# An antibody Fv against an Acetobacterium N-acetyltransferase

The target is a GNAT family N-acetyltransferase from Acetobacterium, or possibly one domain of it.

Target sequence: MGDIMETIHEGKNKFYIGADEDDPIAQVNFSLENENKIVIEHVYVSRELREQGIGKILVEKMVDYAREEHKKITSRCSYADEILTKNKEYADIYEQQ

The site centres on a strand running from H42 to V45, the loop residue S46 and the charged helical stretch R47 to R50. Around it lie D23, P24 and I25, the N-terminal M1 and I4, and the helical S78 and Y79.

Starting Fv: VH: EVQLVQSGAEVKKPGASVKVSCKASGYTFTDHDMYWVRQAPGQGLEWIGEIQFEYHDTNFNEKFKSRATLTVDTSTSTAYLELSSLRSEDTAVYYCAREGKTDYWGQGTLVTVSS VL: DIQMTQSPSSLSASVGDRVTITCKASQNVYNFVAWFQQKPGKAPKGLIYSASKLESGVPSRFSGSGSGTDFTLTISSLQPEDFATYYCQQTSSEPETFGQGTKVEIK

Predicted starting complex, target first:
């Protein structure tokens, strides 16, 4: 791939791609609404990485994380909400607000 | 041909707000993100923020985040930058720019903030 | 924020000279650098994207190189219409910061 396929890193209330947590080339930010629910707050992907599915990969990472933590997931980000709503595979953990 | 046409010059007092428009034509408006840049007299270029259509969201330079709002009206293919609580150092030419392999820029809007 | 530091801040050159402008990023920005030309009273005009790719309609005397943190814009044979200020921009992460500019003056 001529694109940048890099490891997704865990940061403070985020997962990100790039050399520096504070200046990532892509990230998904989240918060905890309560001890059992994760809220996706924001998805950012650099203009250089657009249309490569990076945003979807980050949302899927959030789903994996929620399952590992035994938590439900919802979203304040409409991009992520569309992905979570369209895929029946996520119905077990997705809570629409 | 891609064109970005901005609203005319504005003169404001400190503490006021300004709303600059940027009307796009010559392409499908939501296919390309739009960003805003300003340039104070005799100074360089400063990135303010962007609207990312794919991700349905805006991103801001932290310097402006509390005072800047970026909006769009897709029915008129128009983007807006609103900057509040203006100060004299906000005097600048404000540009909209369409992102792509070729970036297209509006002609600029001079905003003058004077007491 | 990623800082982009241009050198020099200004220069004077003769028509036909080879002009080199450098830009250093405070962290790895890959090849995600654009270069712009701005003439007085006008909006910036794109020259180079992805560090080395020439935008459509830009004369071949302009070229860009570099990756990671060190980037260069070169004008192989300066023309009278190249009198302008030049900016680099990193496009890897927000805010997509610009260098402070390099003013090129023709002797």

Binder residues carry H: for the heavy chain or L: for the light chain, numbered sequentially along each, and target residues have no prefix. All structures and binding effects described here come from computation, not from experiment. Each round makes its replacements on the baseline, the best design so far.

## CDR-L3 and its neighbours

Round 1 makes L:S93V, replacing a serine that rests against D23. The predicted effect on the binder's hold is a large loosening, and no reliable pose emerges. Valine is branched and has no hydroxyl, which probably suits this polar stretch of the target poorly. The starting design remains the baseline.

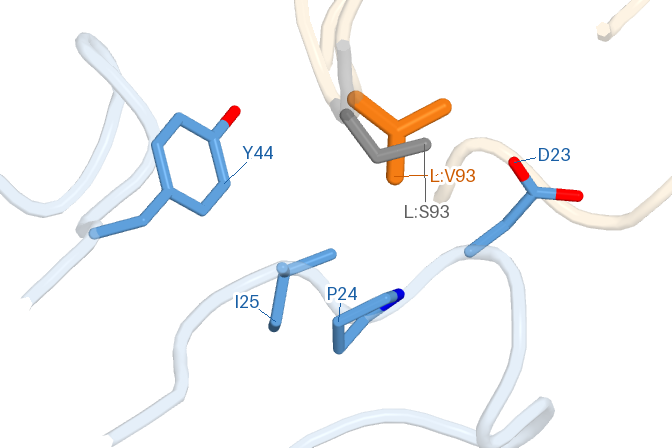
L:S93V near target D23, P24, I25 and Y44, with the old side chain gray, the new one orange and target residues blue. These views use one predicted model apiece and draw its polar contacts as dashes; a bond that most other predictions lack is treated as absent in the text.

Round 2 pairs H:D57H + L:S92Y. The aspartate hydrogen-bonds to H42 and lies against it, while the serine bonds to S46 through its backbone. With both introduced, we see much looser predicted binding, and the complex cannot be placed with confidence. A tyrosine ring may crowd the S46 region, but the histidine could also be responsible. Neither is kept.

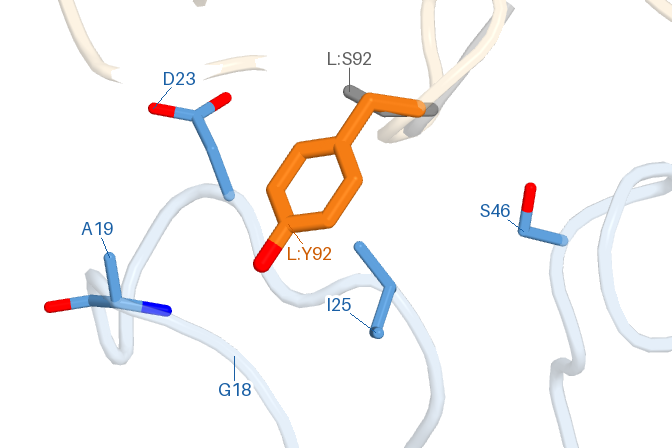
L:S92Y laid onto the baseline pose, with target A19, D23, I25 and S46.

Round 3 tries L:S92A alone, at the serine whose backbone bonds to S46. This variant is predicted to bind better and becomes the baseline. Alanine keeps the backbone bond, and the neighbouring L:S93 gains a hydrogen bond to the P24 backbone. The hydroxyl at L:92 seems dispensable, and a smaller side chain may let the loop settle closer.

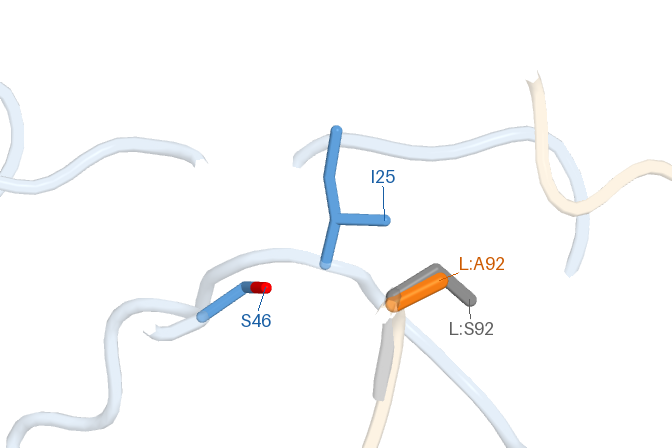
L:S92A beside target I25 and S46.

Round 4 combines H:Q52F + L:F32H. The glutamine hydrogen-bonds to the V45 backbone, and the phenylalanine leans on E48. The computed outcome is a large loss of binding, with no dependable pose. A rigid ring may not fit at H:52, or histidine may be too polar for L:32. The two cannot be separated, and both are dropped.

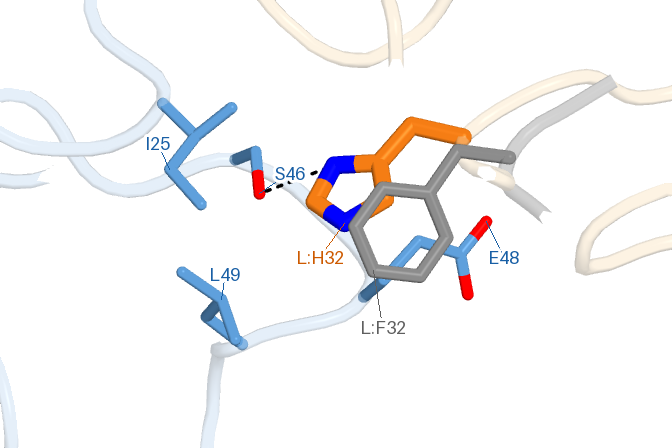
L:F32H among target I25, S46, E48 and L49.

Round 5 makes L:T91S + L:S93M. The threonine touches R47 and E48, hydrogen-bonds to E48 and reaches S46 through its backbone. The serine sits against D23 and bonds to the D23 and P24 backbones. Against the baseline, the prediction is a heavy loss, and the pose becomes uncertain. Methionine cannot make the serine's side-chain bonds, and L:91 gives up a methyl group that may help it pack. Either could matter, and the baseline stands.

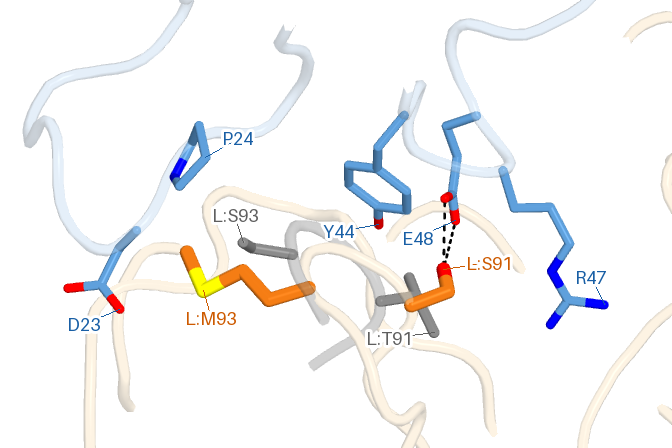
L:T91S + L:S93M with target D23, P24, Y44, R47 and E48.

Round 6 makes L:A92V, where the alanine's backbone bonds to S46. The modelled hold is far looser, with no trustworthy pose, so alanine stays. Valine could in principle make the same backbone bond, which suggests that its branched side chain simply lacks room.

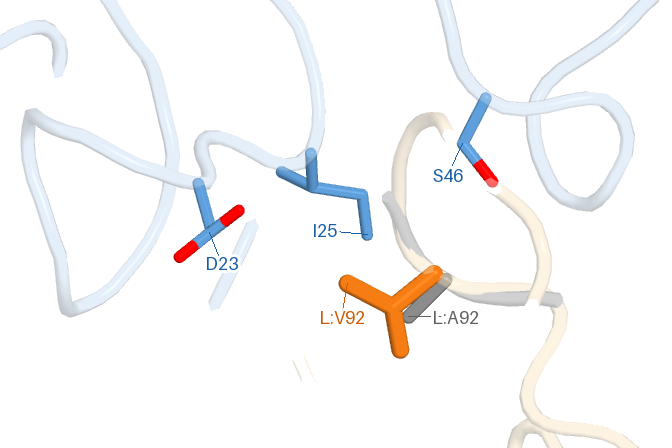
L:A92V near target D23, I25 and S46.

## The heavy-chain loops and CDR-L1

Round 7 makes H:E54G, at a glutamate that only grazes Y79. On introducing it, we see looser predicted binding, and it is set aside. Glycine still grazes Y79, so the local contacts do not explain the result. Farther away, L:F32 gains contact with S46, while L:T91 loses its backbone bond to S46 and its packing on E48. A more flexible CDR-H2 may shift how the whole Fv sits.

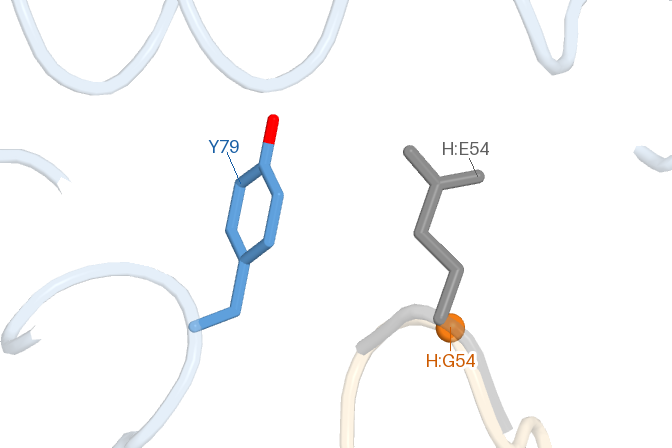
H:E54G beside target Y79.

Round 8 makes H:D103N, replacing an aspartate that forms a salt bridge with R47. The variant is expected to bind worse and is not kept. Asparagine hardly reaches R47, H:E99 also loses a salt bridge to that arginine, and H:D57 no longer packs against H42. Because the amide is about the same size as the acid, the missing negative charge is the likely cause.

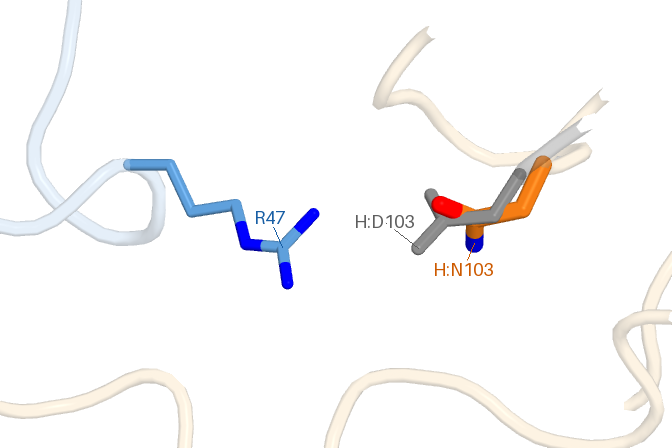
H:D103N beside target R47.

Round 9 combines H:Q52L + H:Y55W + L:Y30L. The glutamine bonds to the V45 backbone, H:Y55 covers V43, V45, G55 and Y79, and L:Y30 lies on I4 and I25. The predicted outcome is a gain in binding, and all three enter the baseline.

H:L52 now packs against R50, H:W55 covers V43, V45 and Y79, and L:L30 only brushes M1, I4 and I25. L:F32 gains contact with S46 and L:E94 a hydrogen bond to H42, while H:D57 lets go of H42 and H:E99 loses its salt bridge to R47. Tryptophan plausibly suits the hydrophobic patch, and leucine the aliphatic stem of R50, but no single replacement can be credited.

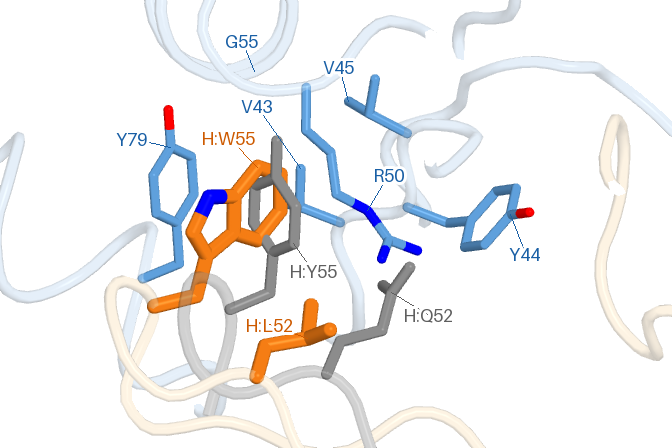
H:Y55W + H:Q52L with target V43, Y44, V45, R50, G55 and Y79.

Round 10 makes H:E99W + L:N28M + L:F32I. The glutamate lies against R47 and forms a salt bridge with R50, the asparagine grazes A19, and the phenylalanine touches S46, E48 and L49. Relative to the baseline, the computed result is a large loss, and none is retained.

H:W99 packs on R47 and E48 but cannot pair with the charge of R50. L:M28 finds no steady partner, and L:I32 keeps only E48 and L49. New packing appears elsewhere, including H:Y35 on R47, but the H:D103 salt bridge to R47 and the L:T91 hydrogen bond to E48 disappear. Trading charge pairs for bulk around the arginines is a plausible cause, though it is not isolated.

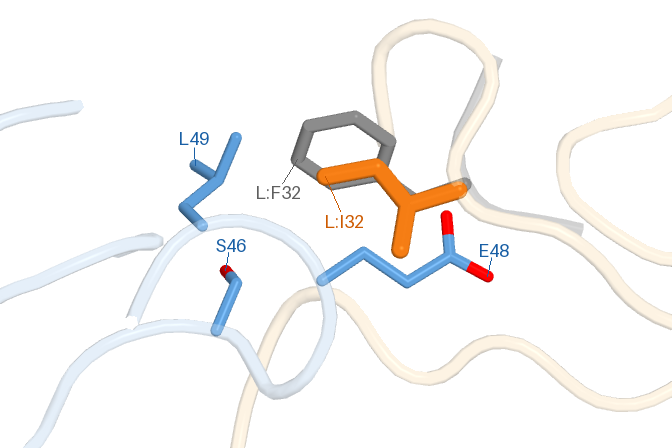
L:F32I with target S46, E48 and L49.

## Along the target's strand and charged helix

Round 11 makes L:T91V, at a threonine that packs against R47 and hydrogen-bonds to E48. The predicted hold is neither tighter nor looser, so threonine stays. Valine packs on both R47 and E48, the backbones of L:V91 and L:A92 bond to S46, and L:S50 picks up a hydrogen bond to E48. The small branched shape seems to matter more than the hydroxyl.

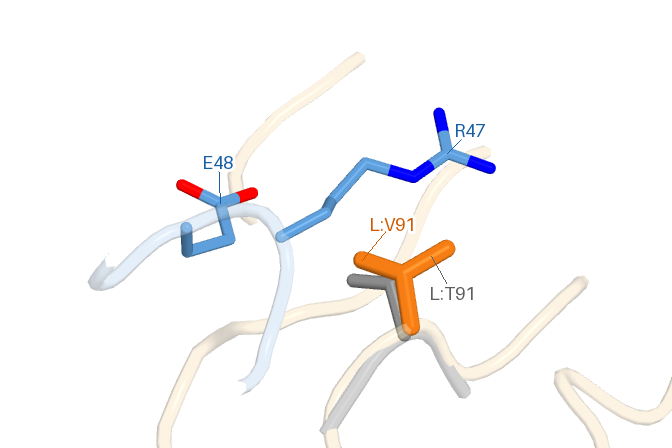
L:T91V beside target R47 and E48.

Round 12 pairs H:W55Y + L:E94R. The tryptophan covers V43, V45 and Y79. The glutamate hydrogen-bonds to H42, lies on Y44 and bonds to Y44 through its backbone. With these introduced, we see far looser modelled binding and no credible pose, so the baseline holds. Earlier baselines accommodate tyrosine at H:55, so suspicion falls on the long, positive arginine near H42, although it is not tested alone.

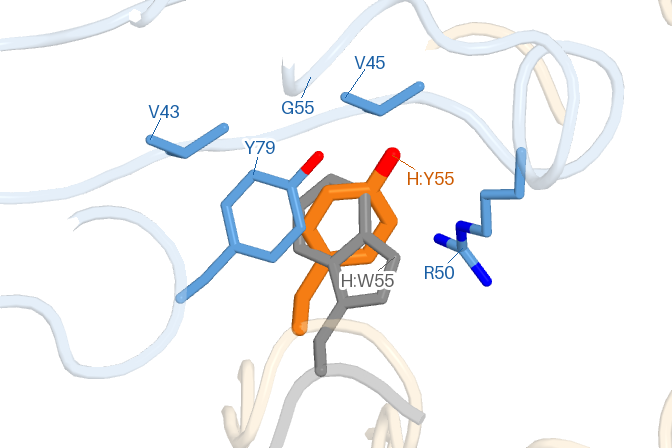
H:W55Y with target V43, V45, R50, G55 and Y79.

Round 13 makes H:H56K + L:E94N. The histidine's backbone bonds to S78, and the glutamate contacts H42 and Y44 as before. This variant is predicted to bind better, and both replacements are carried forward. Lysine keeps the S78 bond, and asparagine keeps both Y44 interactions while giving up H42. H:W55 gains packing on R50, but L:F32 loses contact with S46, L:A92 its backbone bond to Y44, and L:S93 its packing on D23. These contacts do not clearly explain the gain. Both edits make the binder less negative, which may help against an acidic target.

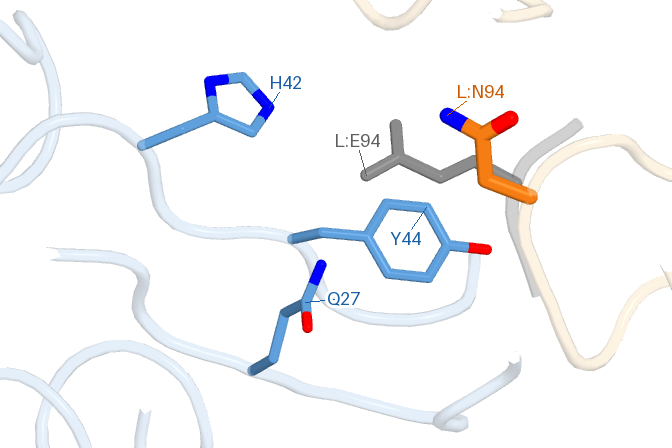
L:E94N with the target's Q27, H42 and Y44.

Round 14 combines H:D33N + L:A92S + L:S93T. The aspartate grazes R50, the alanine lightly touches P24, I25, Y44 and S46, and the serine bonds to the D23 and P24 backbones. The expected outcome is a loss of binding, and all three are discarded.

H:N33 still grazes R50, L:S92 bonds to S46 through its backbone, and L:T93 packs on D23 but keeps only the P24 hydrogen bond. L:L30 and L:T91 gain contacts, while H:K56 loses S78 and H:N59 loses Y44. Undoing the favorable replacement from round 3 may contribute, as may branching at L:93 or the lost charge near R50.

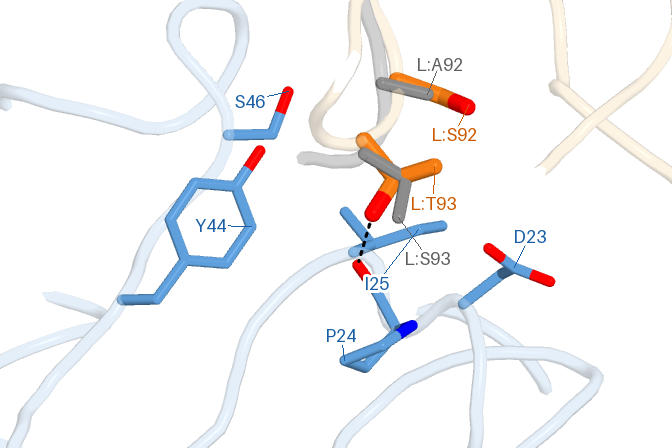
L:S93T + L:A92S with target D23, P24, I25, Y44 and S46.

Round 15 makes L:T91Y, again at the threonine touching R47 and E48. Compared with the baseline, the prediction is a large loss, with no settled pose, and threonine is retained. Since valine is tolerated here, the ring's bulk is a likelier cause than the lost threonine hydroxyl.

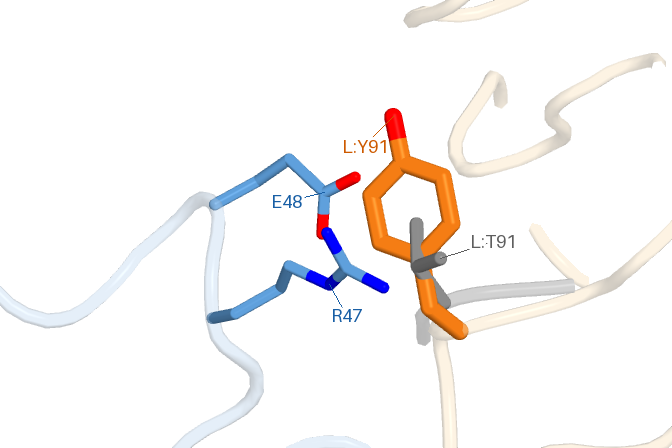
L:T91Y laid onto the baseline pose, with target R47 and E48.

## What this target wants from a binder

The best design is the round 13 baseline, carrying H:Q52L + H:Y55W + H:H56K + L:Y30L + L:S92A + L:E94N. It has a confidently modelled interface and is predicted to bind far better than the start.

Final Fv: VH: EVQLVQSGAEVKKPGASVKVSCKASGYTFTDHDMYWVRQAPGQGLEWIGEILFEWKDTNFNEKFKSRATLTVDTSTSTAYLELSSLRSEDTAVYYCAREGKTDYWGQGTLVTVSS VL: DIQMTQSPSSLSASVGDRVTITCKASQNVLNFVAWFQQKPGKAPKGLIYSASKLESGVPSRFSGSGSGTDFTLTISSLQPEDFATYYCQQTASNPETFGQGTKVEIK

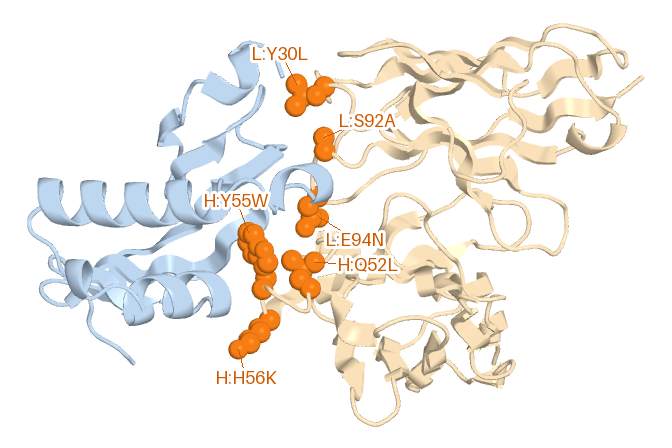
The final complex, with the target pale blue, the binder pale orange and side chains that differ from the start as orange spheres.

The predictions favor acids around the target's arginines: H:D103 and L:E96 pair with R47, and H:E50 and H:E99 with R50. Of these, only H:D103 is tested alone, and neutralizing it weakens predicted binding.

They also favor a large aromatic at H:55 over V43, V45 and Y79, with leucine at H:52 against R50. In the best design, L:L30 and L:F32 cover M1, I4, E48 and L49 between them, H:N59 holds H42 and Y44, and the H:K56 backbone meets S78. Support for these choices comes from combined replacements or modelled contacts alone.

CDR-L3 appears to need a close fit. The predictions favor threonine or valine at L:91, alanine at L:92, serine at L:93 for the D23 and P24 backbones, and, less certainly, asparagine at L:94 against Y44. They argue against bulk at L:91 or L:92, hydrophobic side chains at L:93, glycine at H:54 and probably arginine at L:94.